# Antibody mutations at a site on a nitrite reductase small subunit

A tryptophan, set in a strand just beyond a glutamate- and proline-bearing loop, marks the site studied here on the small subunit of Citricoccus nitrite reductase (NAD(P)H). The binder was an antibody Fv. All structures and binding outcomes were computed, and none was tested experimentally.

Target (possibly a single domain): MTLTAVHPATQPATSATHATTDWQPVCPLEALEPLWAEAALVDHVQVAVVRLPSDEVVAVSHWDPYAKAHVMARGIVGSRGGRPTLTSPLHKQVYDLATGECLTDPALRLATFPVRVRDGIVAVGRHEQAA

Starting Fv: VH: QVQLQQSGAELVKPGASVKLSCKASGYTSIYDTGYWVKQRPGQGLEWIGEIRIINGNTNFNEKFKSKATLTVDKSSSTAYMQLSSLTSEDSAVYYCTRRRLFKYWGQGTLVTVSA VL: DIQMTQSPASLSVSVGETVTITCRASENTDWNLAWYQQKQGKSPQLLVYATDYLQDGVPSRFSGSGSGTQYSLKINSLQSEDFGSYYCQHRYGRISTFGGGTKLEIK

Modelled complex:
């Protein structure tokens, strides 16, 4: 299943760091099952949105730079040493979900995106986070 | 607070087909995935496959890909599994579940394949 | 597919004892490992998900642990209602595989 943005309207950030973030609502938190990634379209960028067992939500690029394909939301959510990971379904590259760093190939990285959960609604920033 | 009610026991002949149902009630979500699990008498659990309630997309354990057909009626939140070309190996209790974590389970449906 | 080897196949124990059931996966499963309890004649029930997260309503005497390919379910101070069968499960992407089960019987 691919989740699409329910509403393209922006929700301004509530902190100084978030004041410049252009938020796009994606789905209710309950639409995401733990340990599962869903694809979402955020202002023309495909992202993989992942709910962790702690109910923290993270977002990374759907584009796997190794496979050169939009497949990351079909990947396997896991962990290494307590760090959440997403493993590509095509070539088994393992990416750190917090940093985007590929743990199996240091030349590769997924773009990461800020995520906000407020009043049970998951929103993703329209611009990727700096590495 | 999701309840899954499965259809009643089936006694069928080899070569026939059977269609089992699993109706969800209570607080349900169209984003749920339904799952089916087989348990032969005195044996463990085998995952059969899954179906997304919102769009009917399926994925199967390869062992069951030609045996089972999964469908869903989204408006009634009811999932169906049809088992075809039945043999004695298909005699089992079949459970439905909801949520990827298999949080909610139906009561099971006994299928007995007997000549 | 990931193969799941569960041990022991059966275990006879007394109320009050501590029990450990193990599950070995053919590949790294990390957070994709769950445990279920099935009492005789009943549907399975989720006990633990993501290796060590206890499902709501499950008594704290149950705990999960492990990493990589080795996982355990521990039951401290076993109660009479804990007898039954226990299954580990790998839920990896779109594929799910159960362990062979452990039957826990009263000694």
């Amino acid at each position: 299943m691919t989740l699409t943005a329910v509403h393209p309207a922006t929700q301004p950030a509530t902190s100084a760091t978030h004041a410049t973030t252009d938020w796009q609502p994606v789905c209710p938190l309950e639409a995401l099952e733990p340990l599962w990634a869903e694809a979402a379209l955020v202002d023309h960028v495909q992202v993989a949105v992942v709910r962790l067992p702690s109910d923290e939500v993270v977002a990374v690029s759907h584009w796997d730079p190794y496979a050169k394909a939009h497949v990351m939301a079909r990947g396997i959510v896991g962990s290494r040493g307590g760090r959440p990971t997403l493993t590509s379904p095509l070539h088994k590259q393992v990416y750190d979900l917090a940093t985007g760093e590929c743990l199996t190939d240091p030349a590769l990285r997924l773009a990461t995106f800020p995520v906000r959960v407020r009043d049970g609604i998951v929103a993703v920033g329209r611009h990727e986070q700096a590495a | 607070q999701v309840q899954l009610q499965q259809s009643g026991a089936e006694l069928v002949k080899p070569g026939a087909s059977v269609k089992l149902s699993c109706k969800a009630s209570g607080y349900t979500s169209i984003y749920d995935t339904g799952y089916w699990v087989k348990q032969r008498p005195g044996q463990g659990l085998e995952w059969i496959g899954e179906i997304r309630i919102i769009n009917g997309n399926t994925n199967f354990n390869e062992k069951f890909k030609s045996k089972a057909t999964l469908t869903v009626d989204k408006s009634s939140s009811t999932a169906y599994m049809q088992l075809s070309s039945l043999t004695s190996e298909d005699s089992a209790v079949y459970y439905c579940t909801r949520r990827r974590l298999f949080k909610y389970w139906g009561q099971g449906t006994l299928v007995t394949v007997s000549a | 597919d990931i193969q799941m080897t569960q041990s022991p196949a059966s275990l006879s124990v007394s109320v009050g004892e501590t029990v450990t059931i193990t599950c070995r996966a053919s590949e790294n499963t990390d957070w994709n490992l769950a445990w279920y309890q099935q009492k005789q004649g009943k549907s399975p029930q989720l006990l633990v998900y993501a290796t060590d997260y206890l499902q709501d309503g499950v008594p704290s005497r149950f705990s999960g642990s492990g990493s990589g390919t080795q996982y355990s379910l521990k039951i401290n101070s076993l109660q009479s209602e804990d007898f039954g069968s226990y299954y580990c499960q790998h839920r990896y992407g779109r594929i799910s595989t159960f362990g062979g089960g452990t039957k826990l019987e009263i000694k």

H: and L: denote the heavy and light chains, each numbered sequentially; unprefixed residues belong to the target. Each mutant was built on and compared with the current lead, initially the starting Fv.

## 1. L:N32Y

L:Asn32 in CDR-L1 hydrogen-bonded to the backbone of Val77. Tyrosine there was expected to hurt binding severely. The complex could not be modelled reliably; the long phenol side chain may not fit beside this strand.

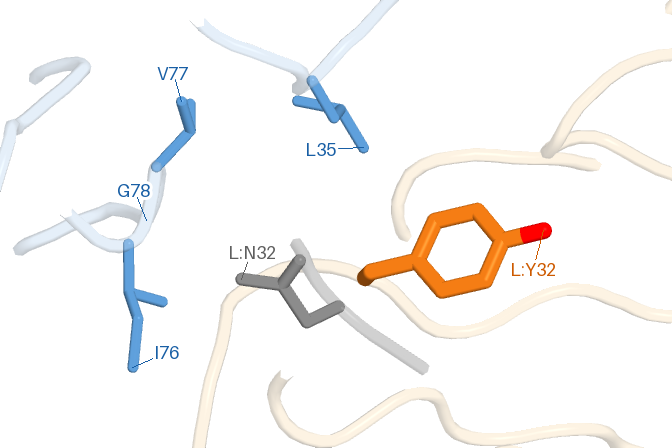
L:N32Y near Leu35, Ile76, Val77 and Gly78, with the old side chain gray, the new one orange and target residues blue. Dashes in these pictures mark polar contacts in a single prediction; a bond that most other predictions lack is treated as absent in the text.

## 2. H:R100H + L:A50I

H:Arg100 in CDR-H3 lay against Glu33 and Trp36, hydrogen-bonding to Glu33 through its own backbone and also to the backbone of Leu35. L:Ala50 in CDR-L2 touched Pro53. The pair was expected to hurt badly. No dependable pose emerged, and the damage could not be assigned to either mutation.

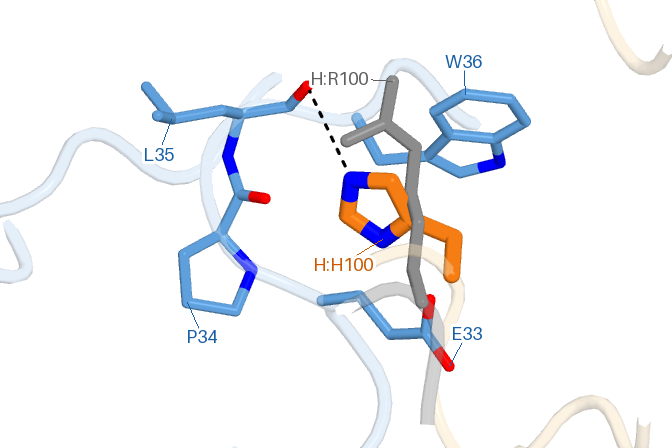
H:R100H beside Glu33, Pro34, Leu35 and Trp36.

## 3. L:W31Y

L:Trp31 in CDR-L1 covered Leu35, Pro53, Gly78, Ser79 and Pro84. Predicted binding was essentially unchanged with tyrosine, which was not adopted. The smaller ring reached only Ser79, but L:Asp30 gained a backbone-to-backbone hydrogen bond with Ser79 and a salt bridge with Arg80, perhaps offsetting the lost packing.

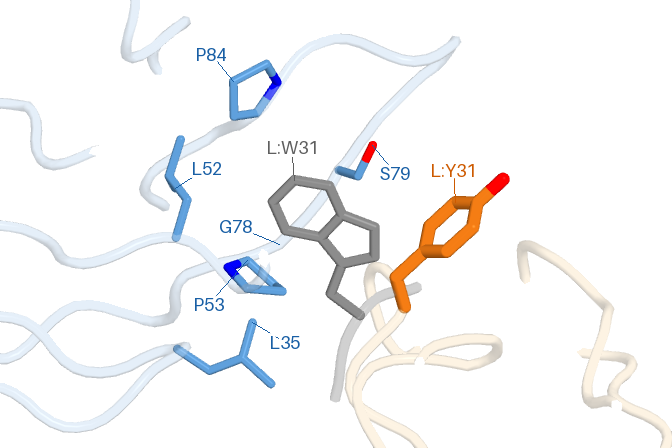
L:W31Y among Leu35, Leu52, Pro53, Gly78, Ser79 and Pro84.

## 4. L:N32S

Serine replaced L:Asn32, the hydrogen-bond partner of the Val77 backbone. This was expected to hurt, and the binding pose became uncertain. Although polar, serine may be too short to reach the strand.

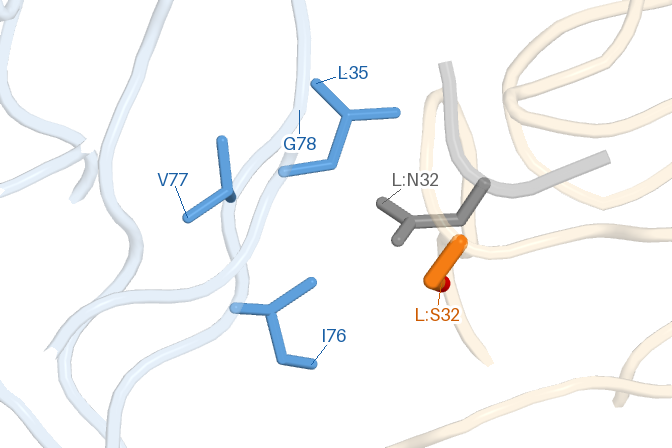
L:N32S near Leu35, Ile76, Val77 and Gly78.

## 5. H:I54Y + L:Y53Q

H:Ile54 in CDR-H2 touched Met1, and L:Tyr53 in CDR-L2 rested on Pro53. Together the substitutions were expected to hurt. H:Tyr54 found no stable partner, while L:Gln53 still met Pro53. Either the lost methionine contact or the loss of an aromatic face against proline could have been responsible.

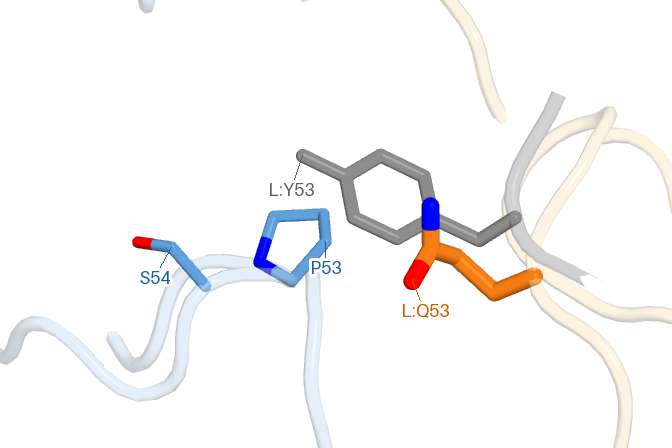
L:Y53Q beside Pro53 and Ser54.

## 6. L:Y92W

L:Tyr92 in CDR-L3 leaned on Ile76. Tryptophan was expected to make little difference and was not kept. It met the same isoleucine, so the larger ring apparently found nothing more to cover.

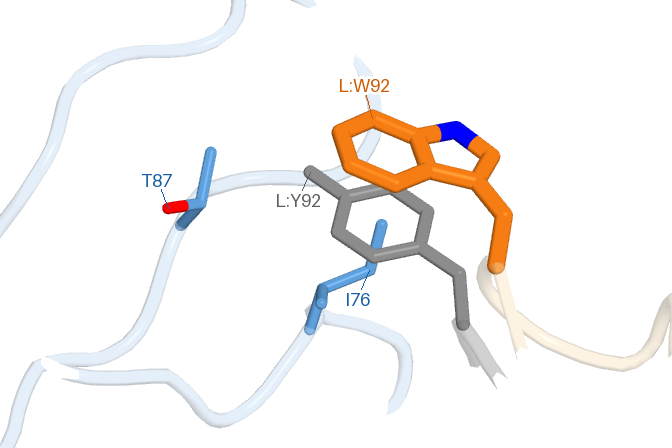
L:Y92W near Ile76 and Thr87.

## 7. H:Y27W + L:D30H

H:Tyr27 in CDR-H1 hydrogen-bonded to Glu30, and L:Asp30 in CDR-L1 touched Ser79. The double mutant was expected to hurt binding and yielded no trustworthy pose. Removing either the tyrosine hydroxyl or the negative charge near Arg80 might have contributed.

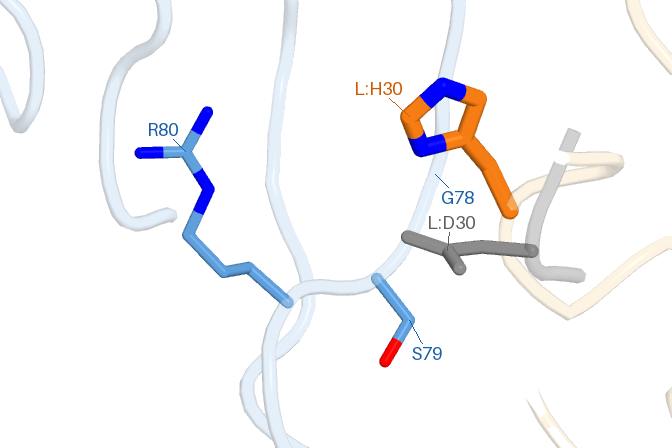
L:D30H beside Gly78, Ser79 and Arg80.

## 8. L:R94F

L:Arg94 in CDR-L3 had no consistent target contact in the current lead. Phenylalanine was expected to hurt, leaving the placement of the Fv unresolved. The contacts did not explain this result.

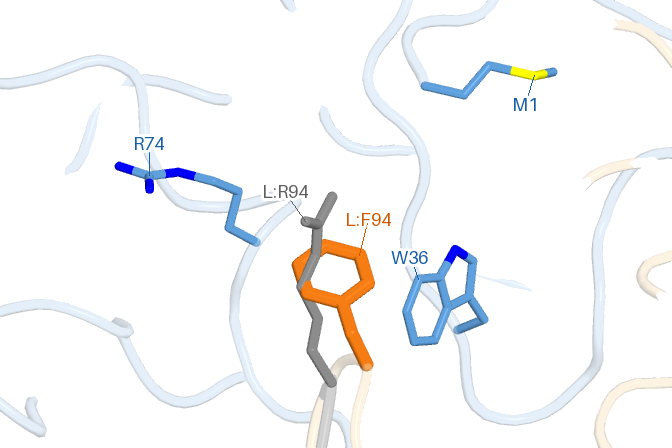
L:R94F with Met1, Trp36 and Arg74.

## 9. L:Y92F

This mutation removed the hydroxyl from L:Tyr92, next to Ile76. The expected effect was neutral, and tyrosine stayed. Phenylalanine made no lasting contact, suggesting that this position contributed little to the starting interface.

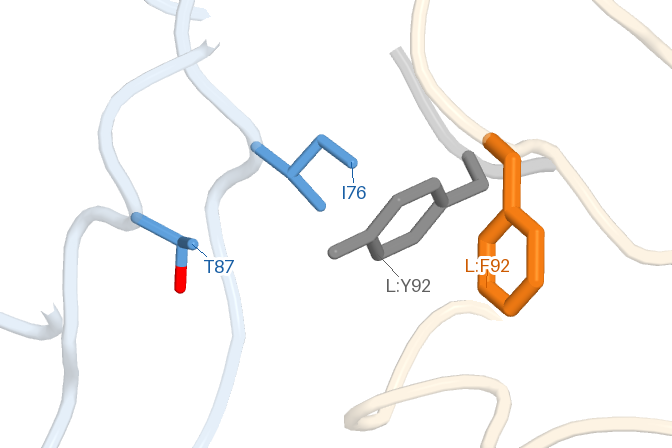
L:Y92F near Ile76 and Thr87.

## 10. L:N32H + L:Y92F

Histidine replaced L:Asn32 at the Val77 backbone, and phenylalanine replaced L:Tyr92 at Ile76. The combination was expected to hurt severely, and no reliable complex was obtained. Because L:Y92F alone had been neutral, the result pointed to histidine in this background or to the pairing.

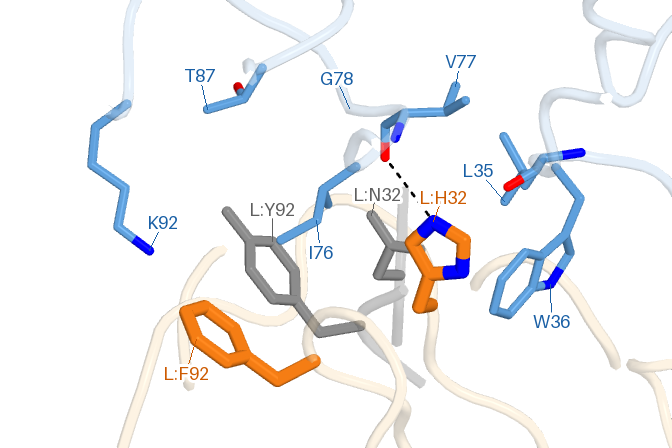
L:N32H + L:Y92F with Leu35, Trp36, Ile76, Val77, Gly78, Thr87 and Lys92.

## 11. H:Y31F

H:Tyr31 in CDR-H1 contacted Met1, Leu3 and Ala31. Phenylalanine was expected to help, and this mutant became the current lead.

The ring now lay against Cys27, Ala31, Leu32 and Glu38 instead of the N-terminus. Without a hydroxyl to satisfy, it probably settled more readily onto this largely nonpolar patch. H:Leu101 also gained a backbone hydrogen bond to Glu33, and an unfavorable approach between H:Asp32 and Glu33, both negative, disappeared.

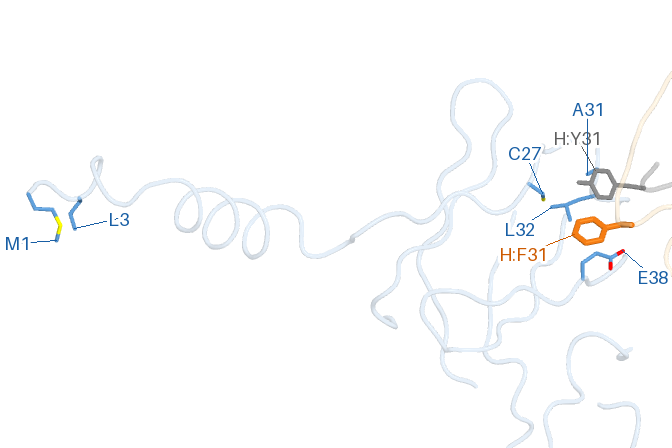
H:Y31F among Met1, Leu3, Cys27, Ala31, Leu32 and Glu38.

## 12. H:R100P + L:Q55A

In the current lead, H:Arg100 touched Glu33 and Trp36 and made a backbone hydrogen bond to Glu33. L:Gln55 in CDR-L2 had no regular partner on the target. The pair was expected to help, and both mutations were carried forward.

H:Pro100 nestled against Ala31 and Glu33, while L:Ala55 remained out of contact. H:Arg99 gained contact with Trp36, and L:Arg91 formed a salt bridge with Glu33, so other arginines took up the old one's partners. Proline may have stiffened CDR-H3 in a suitable shape, although neither mutation was tested alone.

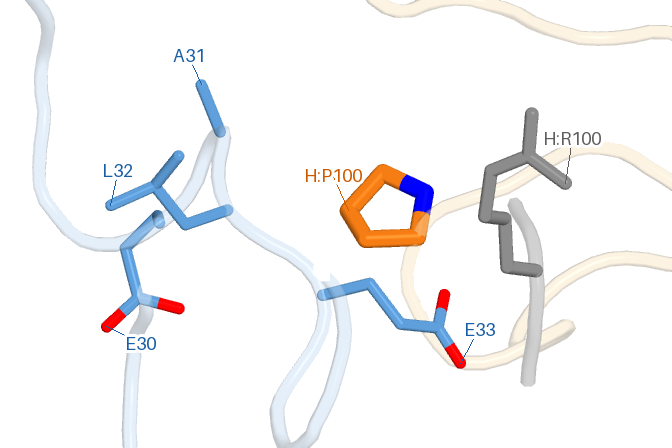
H:R100P near Glu30, Ala31, Leu32 and Glu33, with the old binder superimposed on the new pose.

## 13. L:Y49A + L:R94W

The framework residue L:Tyr49 rested on Pro34. L:Arg94 by now lay against Trp36 and Arg74 and hydrogen-bonded to the backbone of Ala73. Replacing both was expected to hurt greatly, and the model gave no credible pose. Alanine would leave the proline less covered, and rigid tryptophan might not reproduce arginine's bond, but the effects could not be separated.

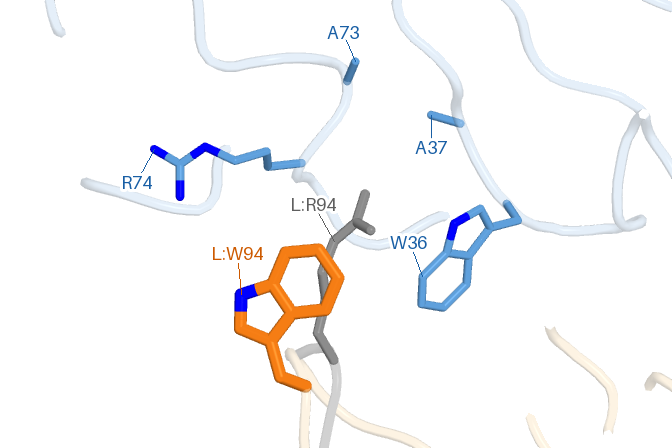
L:R94W near Trp36, Ala37, Ala73 and Arg74, with the mutant superimposed on the earlier pose.

## 14. L:N32G

L:Asn32 sat against Leu35 in the current lead. Glycine was expected to hurt. It only grazed Leu35, and H:Arg99 lost contact with Glu33, although H:Pro100 reached Leu32. Removing the side chain probably left a gap and loosened CDR-L1.

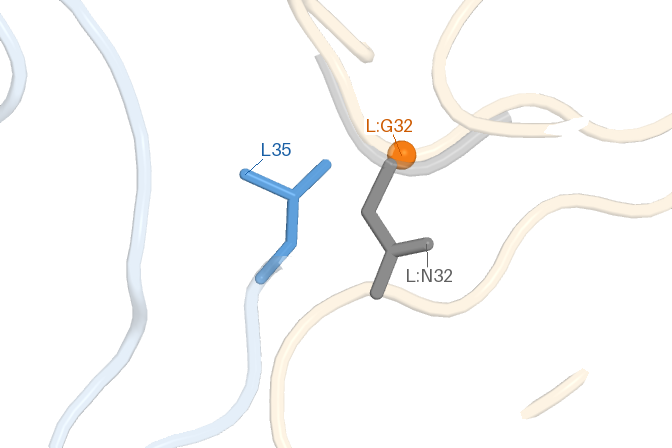
L:N32G beside Leu35.

## 15. L:D30R + L:Y53P

L:Asp30 touched Gly78, and L:Tyr53 lay on Pro53. These mutations were expected to hurt binding. L:Arg30 still met Gly78, but L:Pro53 scarcely reached the target's Pro53. Lost aromatic packing and a positive charge near Arg80 were both plausible causes.

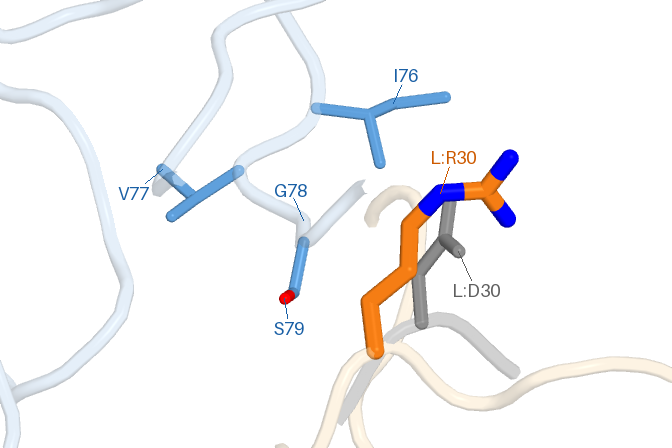
L:D30R alongside Ile76, Val77, Gly78 and Ser79.

## 16. H:L101F

H:Leu101 in CDR-H3 contacted Pro34 and made a backbone hydrogen bond to Glu33. The larger phenylalanine was expected to hurt. It kept both interactions and added packing against Glu33, but H:Arg99 lost Trp36. The ring may have displaced the neighboring part of the loop.

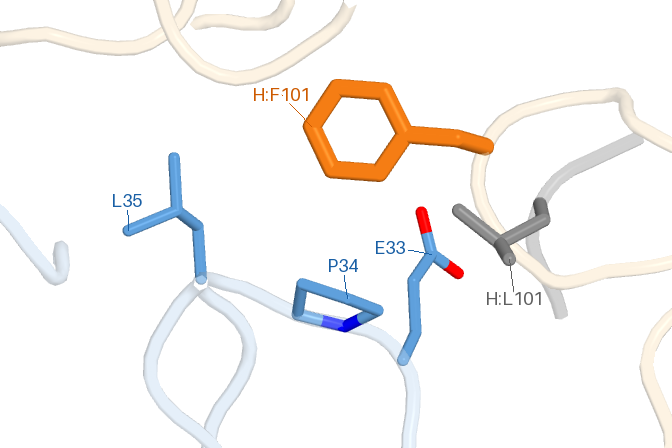
H:L101F beside Glu33, Pro34 and Leu35.

## 17. L:N32H

Histidine alone replaced L:Asn32, which touched Leu35. The mutation was expected to help and was retained.

L:His32 kept the Leu35 contact and restored a hydrogen bond to the Val77 backbone. Its compact polar ring apparently served both roles, with more reach than serine or glycine and less bulk than tyrosine. Unlike mutant 10, this design retained L:Tyr92 and carried the mutations from mutants 11 and 12; which difference mattered was unresolved.

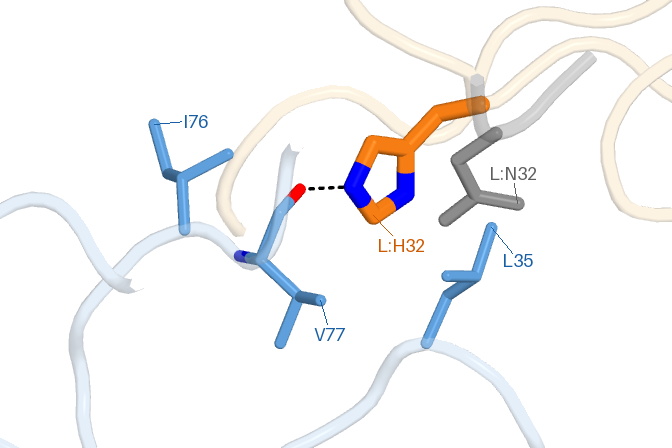
L:N32H near Leu35, Ile76 and Val77.

## Final design and site preferences

The best design combined H:Y31F + H:R100P + L:N32H + L:Q55A. Its interface was modelled with confidence, and its predicted binding was far better than that of the starting Fv.

Final Fv: VH: QVQLQQSGAELVKPGASVKLSCKASGYTSIFDTGYWVKQRPGQGLEWIGEIRIINGNTNFNEKFKSKATLTVDKSSSTAYMQLSSLTSEDSAVYYCTRRPLFKYWGQGTLVTVSA VL: DIQMTQSPASLSVSVGETVTITCRASENTDWHLAWYQQKQGKSPQLLVYATDYLADGVPSRFSGSGSGTQYSLKINSLQSEDFGSYYCQHRYGRISTFGGGTKLEIK

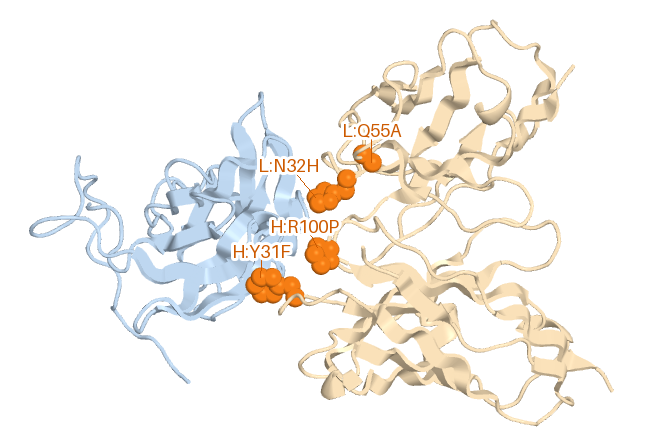
The final complex, with the target pale blue, the binder pale orange and side chains differing from the start shown as orange spheres.

The predictions favored close coverage of the stretch from Ala31 to Trp36. This meant a nonpolar ring at H:31 against Cys27, Ala31 and Leu32, and leucine rather than phenylalanine at H:101 beside Pro34. Proline at H:100 was favored in combination with L:Ala55. At L:32, a compact hydrogen-bonding ring suited Leu35 and the Val77 backbone, though only in the later background.

Arginines met the site's acids and its tryptophan: H:Arg52 paired with Glu38, L:Arg91 paired with Glu33, and H:Arg99 and L:Arg94 lay against Trp36. L:Tyr49 covered Pro34, and L:Trp31 and L:Tyr53 covered Pro53. In the starting background, L:31 and L:92 tolerated the other aromatics tried, without gain.

The predictions argued against tyrosine, serine or glycine at L:32 and against phenylalanine at L:94. Replacing L:Asp30, L:Tyr49 or L:Tyr53 was also disfavored, though only within double mutants. Overall, they favored side chains sized to their patch over added bulk.